# Nanobody substitutions against an anti-sigma factor antagonist

Our target was an anti-sigma factor antagonist: MKYTVEKTEKYVLFQLHEEKLTSITAPDLKTELVTLNAEGFNNIILNMTDVKYADSSGLSSILIGNRVCNNSGGLFVMCNVNDHVMKLLKISQLDTILTLLPTVEEGIDAVFLHEIQGDLEDEESAE

Our starting nanobody, numbered sequentially like the target, was: QVQLQESGGGLVQAGGSLRLSCAASGRTEGINIMGWYRQAPGKERELVATIGLYGLTYYADSVRGRFTIARDNAKNTVYLQMNSLNPEDTAVYYCNAVEQYRPSSKRYRYWGQGTQVTVSS

Modelled complex:
Amino acid sequence: MKYTVEKTEKYVLFQLHEEKLTSITAPDLKTELVTLNAEGFNNIILNMTDVKYADSSGLSSILIGNRVCNNSGGLFVMCNVNDHVMKLLKISQLDTILTLLPTVEEGIDAVFLHEIQGDLEDEESAE
Amino acid sequence: QVQLQESGGGLVQAGGSLRLSCAASGRTEGINIMGWYRQAPGKERELVATIGLYGLTYYADSVRGRFTIARDNAKNTVYLQMNSLNPEDTAVYYCNAVEQYRPSSKRYRYWGQGTQVTVSS
Repeated sequence: MKYTVEKTEKYVLFQLHEEKLTSITAPDLKTELVTLNAEGFNNIILNMTDVKYADSSGLSSILIGNRVCNNSGGLFVMCNVNDHVMKLLKISQLDTILTLLPTVEEGIDAVFLHEIQGDLEDEESAE
Repeated sequence: QVQLQESGGGLVQAGGSLRLSCAASGRTEGINIMGWYRQAPGKERELVATIGLYGLTYYADSVRGRFTIARDNAKNTVYLQMNSLNPEDTAVYYCNAVEQYRPSSKRYRYWGQGTQVTVSS
């Protein structure tokens, strides 16, 4: 599976360089997302710029990435999702549970917003 | 240390508009999320709108479609354009900035002193 990973203090930028996210590549993506979360990276931004097609195996890997990030208190963001993959997400009703944003930059902002929303609940009694 | 200077509050008729401004100064390098909160008499402080460094916005349901938040990063200034105001928008509006790039796991929140917005019927 072809990909690039940029690790920062607050998030991982994961760019998938595969045109097809199917049963051939999906197990590798699942493994990488789970491994990153196990290393302590709770916020992952999945950049889908190069992905043209996905199937149910691909969607399963995406859901596992979303689950592990949410379970650790972080955020899983998908960016640059094309129209074909977006239709698949909508048919599967996954667009209602996934964080989908047009750009990586908005994904970065979403990570920071998510962090402060948790902090706001913790700090309301401090005032 | 970050200081927040608010301006633009006042008295307005229902259906009118106001524009709030908040300029941040000091050590602003760690600031990503800025926004506005409000507190009406006898109510808890509530989030109105936020904007990230790259322009992602969030709005409370009560203001969505009526209020617009914008940010000028070169001036470290955030703006709240409030249109179609109604008496329920009457509150003290507080600018907020969040320092999120600190070495510790804690985030520091900075608050303005508040600016009164009063919407008469």

All structures and binding effects here were computed, and only experiments could confirm them.

## Trial 1: N32T, G55H, P103Y

We began with N32T, G55H and P103Y. In CDR1, N32 rested on target F112; in CDR2, G55 made a backbone hydrogen bond to target D109; in CDR3, P103 had no steady partner.

The variant outperformed the start in silico and became the current lead. T32 and H55 kept those contacts, Y103 grazed target E9, and binder R102 gained a backbone bond to E9. Better CDR3 pairing may have helped, though no substitution was isolated.

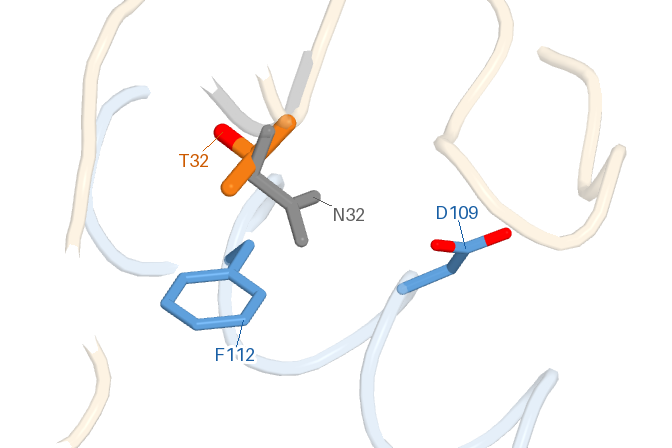
N32T near target D109 and F112, with the old side chain gray, the new one orange and target residues blue. Here and below, any dashes link polar atoms that lie close in one sampled model; the description keeps to bonds found in a majority of the models.

## Trial 2: L56F, S104D, S105W

Next came L56F, S104D and S105W. L56 nestled against target L101, D109 and A110, while S104 bonded through its backbone to target K10 and S105 brushed it.

The predicted loss was large. No reliable pose emerged, so crowding by the aromatic rings was only a guess.

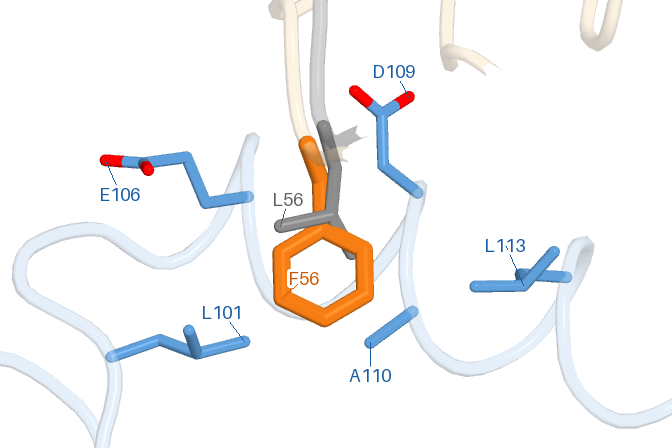
L56F among target L101, D109, A110 and L113.

## Trial 3: G52N, Y54E, R109I

Here we had G52N, Y54E and R109I. G52 skimmed target D109, Y54 lay along target E105, I108 and D109, and binder R109 touched target E123.

This was far inferior by the score, with no dependable placement. Glutamate at 54 could have been repelled by its acidic neighbors.

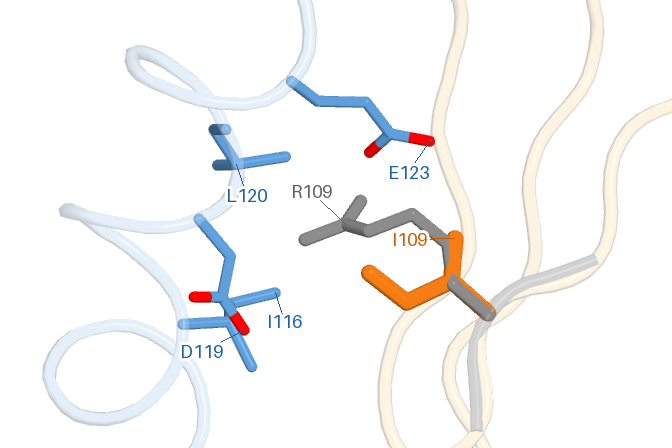
R109I, overlaid on the earlier pose, near target D119, L120 and E123.

## Trial 4: I33V, R102P

Now consider I33V with R102P. I33 contacted target F112, L113 and I116. R102 had a salt bridge to target E6, besides touching T8 and bonding to E9.

The pair was computed to be favorable and was carried forward. V33 kept the hydrophobic contacts. P102 gave up the bridge but added packing on target Y11 and a backbone bond with K10, perhaps by stiffening the loop. Binder L56, Y58 and R107 also gained contacts.

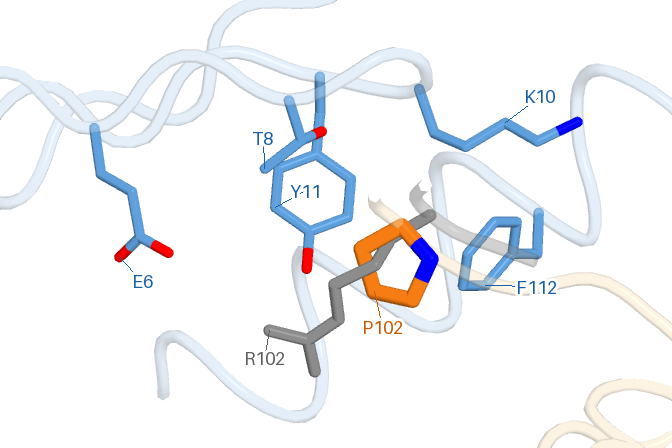
R102P beside target E6, T8, K10 and Y11.

## Trial 5: Y54H, P102K, Y110R

This trial combined Y54H, P102K and Y110R. Y54 leaned on target E105 and D109, P102 on T8 and Y11, and binder Y110 on target A126.

It underperformed the current lead in silico. H54 added hydrogen bonds and K102 bridged to target E6, but the Y11 contact vanished, as did binder Y103's hold on E6 and T8. New polar contacts apparently could not repay lost packing.

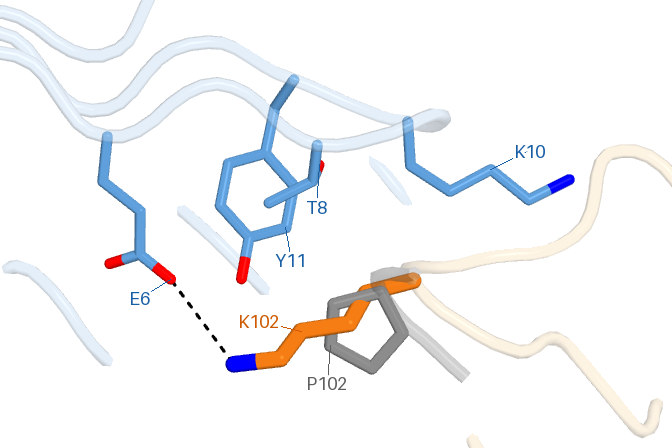
P102K beside target E6, T8, K10 and Y11.

## Trial 6: Y54H, Q100K

Y54H returned, again beside target E105 and D109, now with Q100K. Q100, in CDR3, sat against target F112.

The result was a large predicted loss. H54 repeated its extra bonds, and K100 bridged to target E115 but approached target K10. Repulsion between the lysines was plausible, although Y54H could have shared the blame.

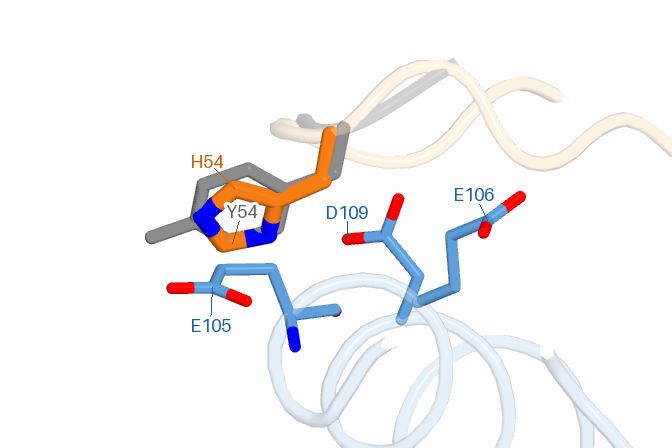
Y54H near target E105, E106 and D109.

## Trial 7: Q100E

Then came Q100E alone, at that same position against target F112.

It was superior by the score and became the current lead. E100 kept F112 and formed a salt bridge with target K10, while binder R107 settled against target E115. Attraction to K10 seemingly outweighed the like charge of nearby E115, which also fitted the lysine result.

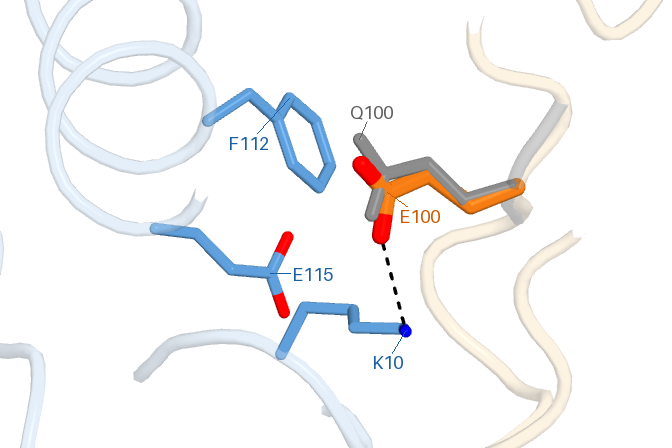
Q100E among target K10, F112 and E115.

## Trial 8: E99Q

One residue over, E99Q removed a charge that had no regular target partner.

The prediction barely moved, and the current lead stayed. Q99 found no partner either, presumably explaining the indifference.

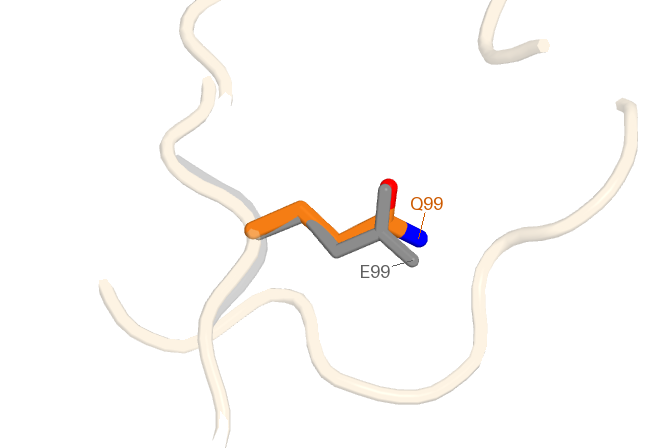
E99Q, with no target residue close enough to draw.

## Trial 9: L53M, L56S

Back in CDR2, we had L53M and L56S. Both leucines made backbone bonds to target D109, and L56 also contacted L101, A110 and L113.

This was computed to be strongly unfavorable. M53 reached target F112 and S56 added a bond to D109, but position 56 lost its hydrophobic partners. Serine was probably too small and polar to cover that patch.

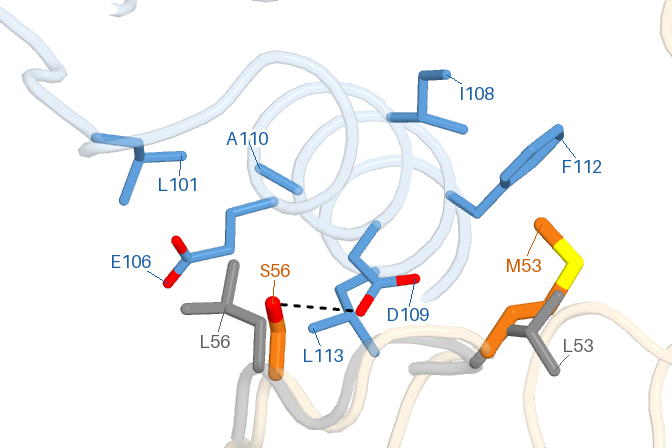
L56S and L53M near target L101, D109, A110, F112 and L113.

## Trial 10: G52A, L53S, S104N

The next set was G52A, L53S and S104N. G52 grazed target D109 and L113, L53's backbone bonded to D109, and S104 brushed target E9 and K10.

By the score, the variant was inferior. A52 pressed closer on D109 and L113, and the other contacts persisted, leaving the decline unexplained.

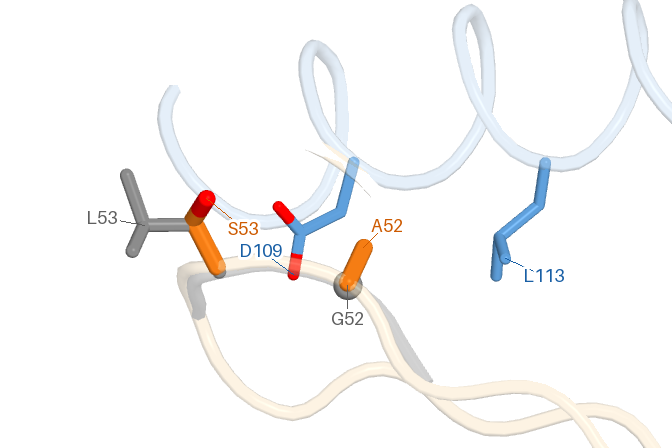
G52A and L53S near target D109 and L113.

## Trial 11: G52S, P102R, Y103V

G52S, at the edge of target D109 and L113, came with P102R and Y103V. P102 contacted target T8, E9 and Y11, while Y103 engaged E6 and T8.

The variant badly underperformed in silico, and its pose was uncertain. Arginine at 102 had served in an earlier lead, so it was unlikely to be the whole explanation.

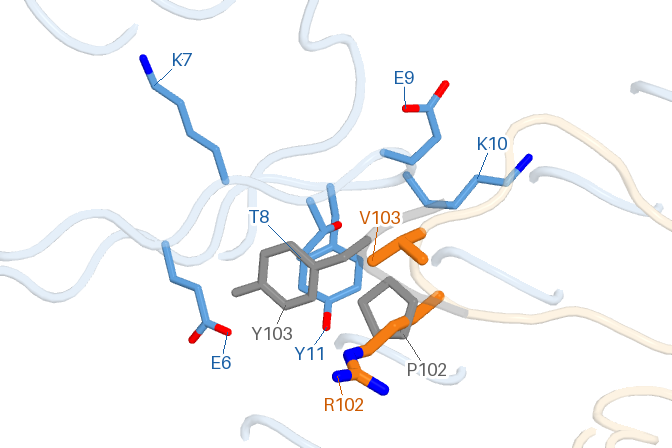
P102R and Y103V near target E6, T8, E9 and Y11.

## Trial 12: T50S, P102V

What about T50S with P102V? T50, in CDR2, only skimmed target L113, and P102 rested on T8 and Y11.

The prediction was essentially level, so neither was adopted. V102 preserved that packing and the backbone bond to target E9, although binder Y103 lost contacts. A compact nonpolar residue seemed sufficient at 102.

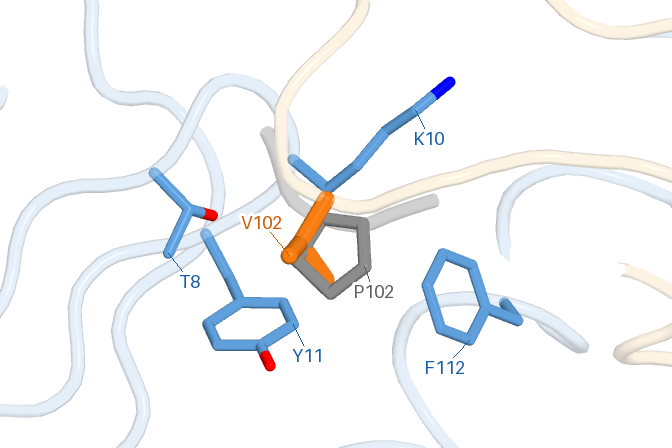
P102V beside target T8, K10, Y11 and F112.

## Trial 13: T57A

T57A trimmed a CDR2 residue with only a glancing contact to target L113.

It was computed to be about neutral and was not kept. A57 grazed L113 likewise, suggesting the threonine contributed little.

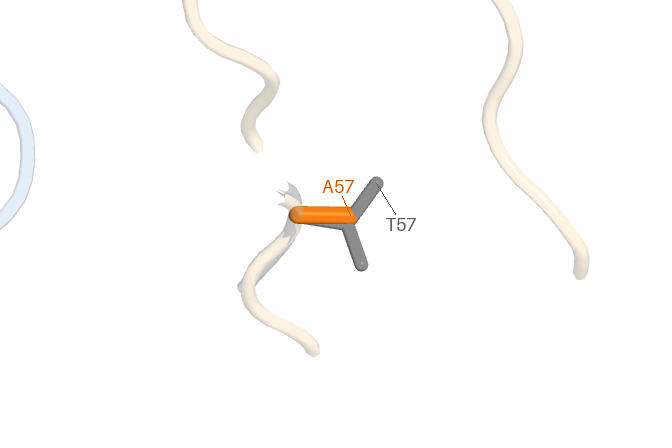
T57A, with no target residue near enough to show.

## Trial 14: H55G, P102G

H55G and P102G introduced glycines. H55 bonded through its backbone to target D109, while P102 lay against T8 and Y11.

A large predicted loss followed. The backbone bonds to target D109 and E9 survived, but positions 102 and 103 lost their packing. Extra loop flexibility may have compounded that.

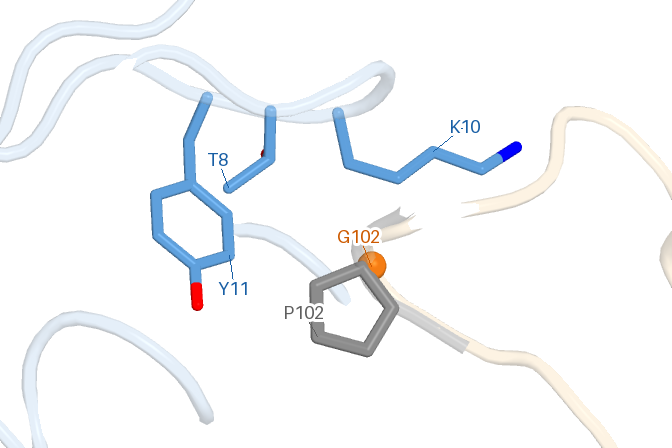
P102G beside target T8, K10 and Y11.

## Trial 15: L56R, R109P

Then we had L56R and R109P. L56 covered target L101, A110 and L113, and binder R109 now bridged to target D119.

This proved far inferior by the score, without a trustworthy pose. A charge on the hydrophobic patch, or proline removing the bridge, could have been responsible.

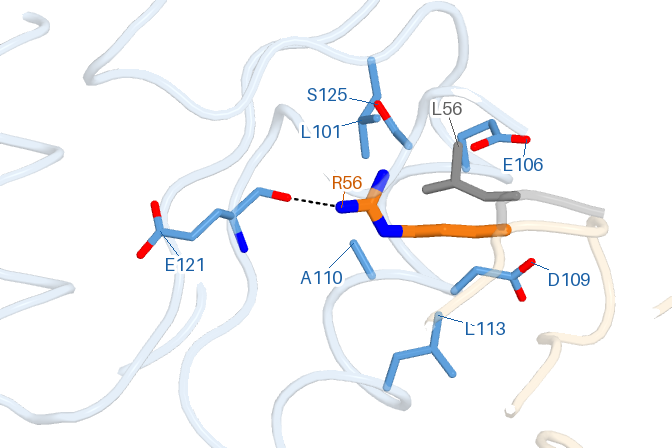
L56R among target L101, E106, D109, A110 and L113.

## Trial 16: L53T

L53T altered a residue whose contact was a backbone bond to target D109.

In silico it roughly matched the current lead, which stayed. T53 retained the bond, suggesting that the backbone mattered more than the side chain.

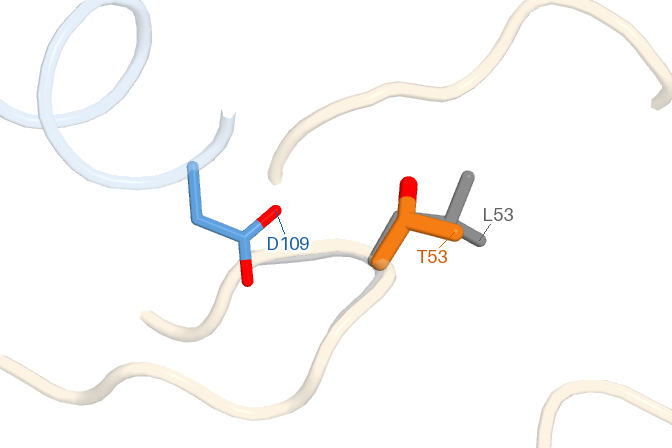
L53T beside target D109.

## Trial 17: Y54L, L56Q, Y58A

Y54L, L56Q and Y58A all fell in CDR2. Y54 lay on target E105 and D109, L56 on the patch around L101, and Y58 on Q117.

The combination was computed to be highly unfavorable, and could not be placed reliably. It probably stripped away too much packing surface.

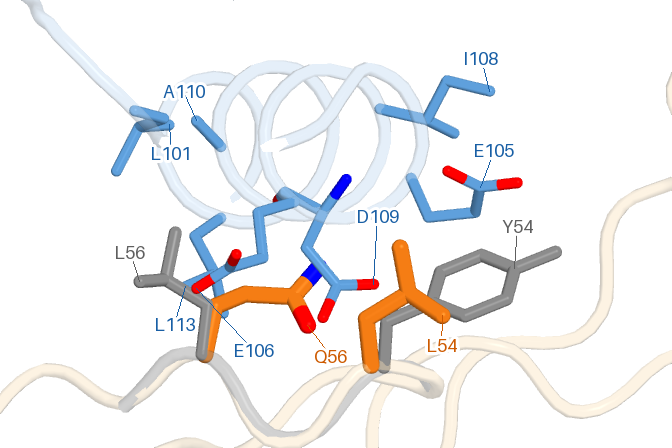
L56Q and Y54L, overlaid on the earlier pose, near target L101, E105, D109 and L113.

## Trial 18: T50W, Y54M

T50W enlarged a residue that brushed target L113, while Y54M replaced the ring on target E105 and D109.

The variant underperformed by far in silico. W50 reached target I116 and Q117, and M54 added E106, yet binder L56 lost its packing on L113 and R107 its packing on E115. The bulky tryptophan may have displaced the binder.

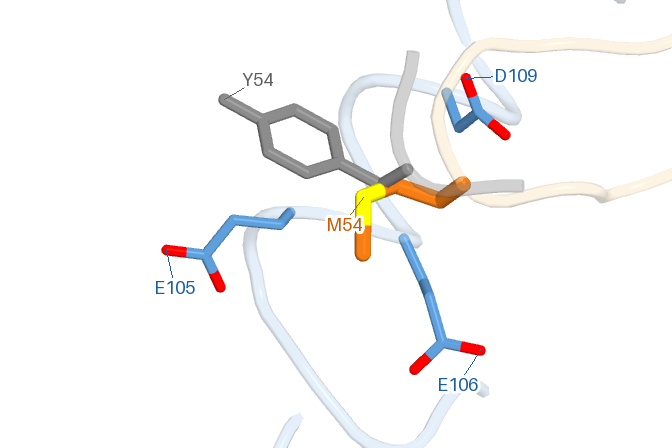
Y54M near target E105, E106 and D109.

## What the predictions favored

The best design came from trial 7 and carried N32T, I33V, G55H, Q100E, R102P and P103Y. It far outperformed the start in silico, with a confidently modelled interface.

Its sequence was: QVQLQESGGGLVQAGGSLRLSCAASGRTEGITVMGWYRQAPGKERELVATIGLYHLTYYADSVRGRFTIARDNAKNTVYLQMNSLNPEDTAVYYCNAVEEYPYSSKRYRYWGQGTQVTVSS

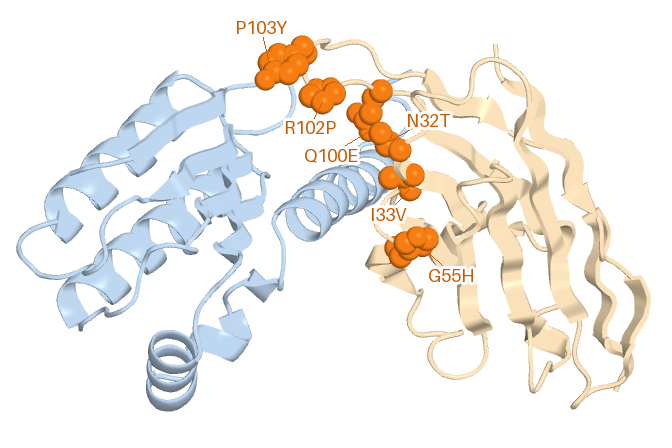
The final complex, with the target pale blue, the binder pale orange and side chains changed from the start as orange spheres.

So what did this target want? The predictions favored a CDR2 whose backbone, from 53 to 56, gripped target D109, with tyrosine at 54 and leucine covering the hydrophobic patch from 56. Every variant replacing either fared worse, though always alongside other substitutions. Binder T32 and V33 covered target F112, and framework Y37 and L47 met target L120.

In CDR3, the favored choices were glutamate at 100 for target K10, the one isolated gain, and proline or valine at 102 against target T8 and Y11. Binder R107 and R109 supplied positive charge for the acidic stretch at target E115 and D119. Binder positions 53, 57 and 99 tolerated modest changes.

With the caution due to combined substitutions, the predictions argued against lysine at 100, glycine at 102, tryptophan at 50, anything larger than glycine at 52, and trading hydrophobic packing for extra polar contacts.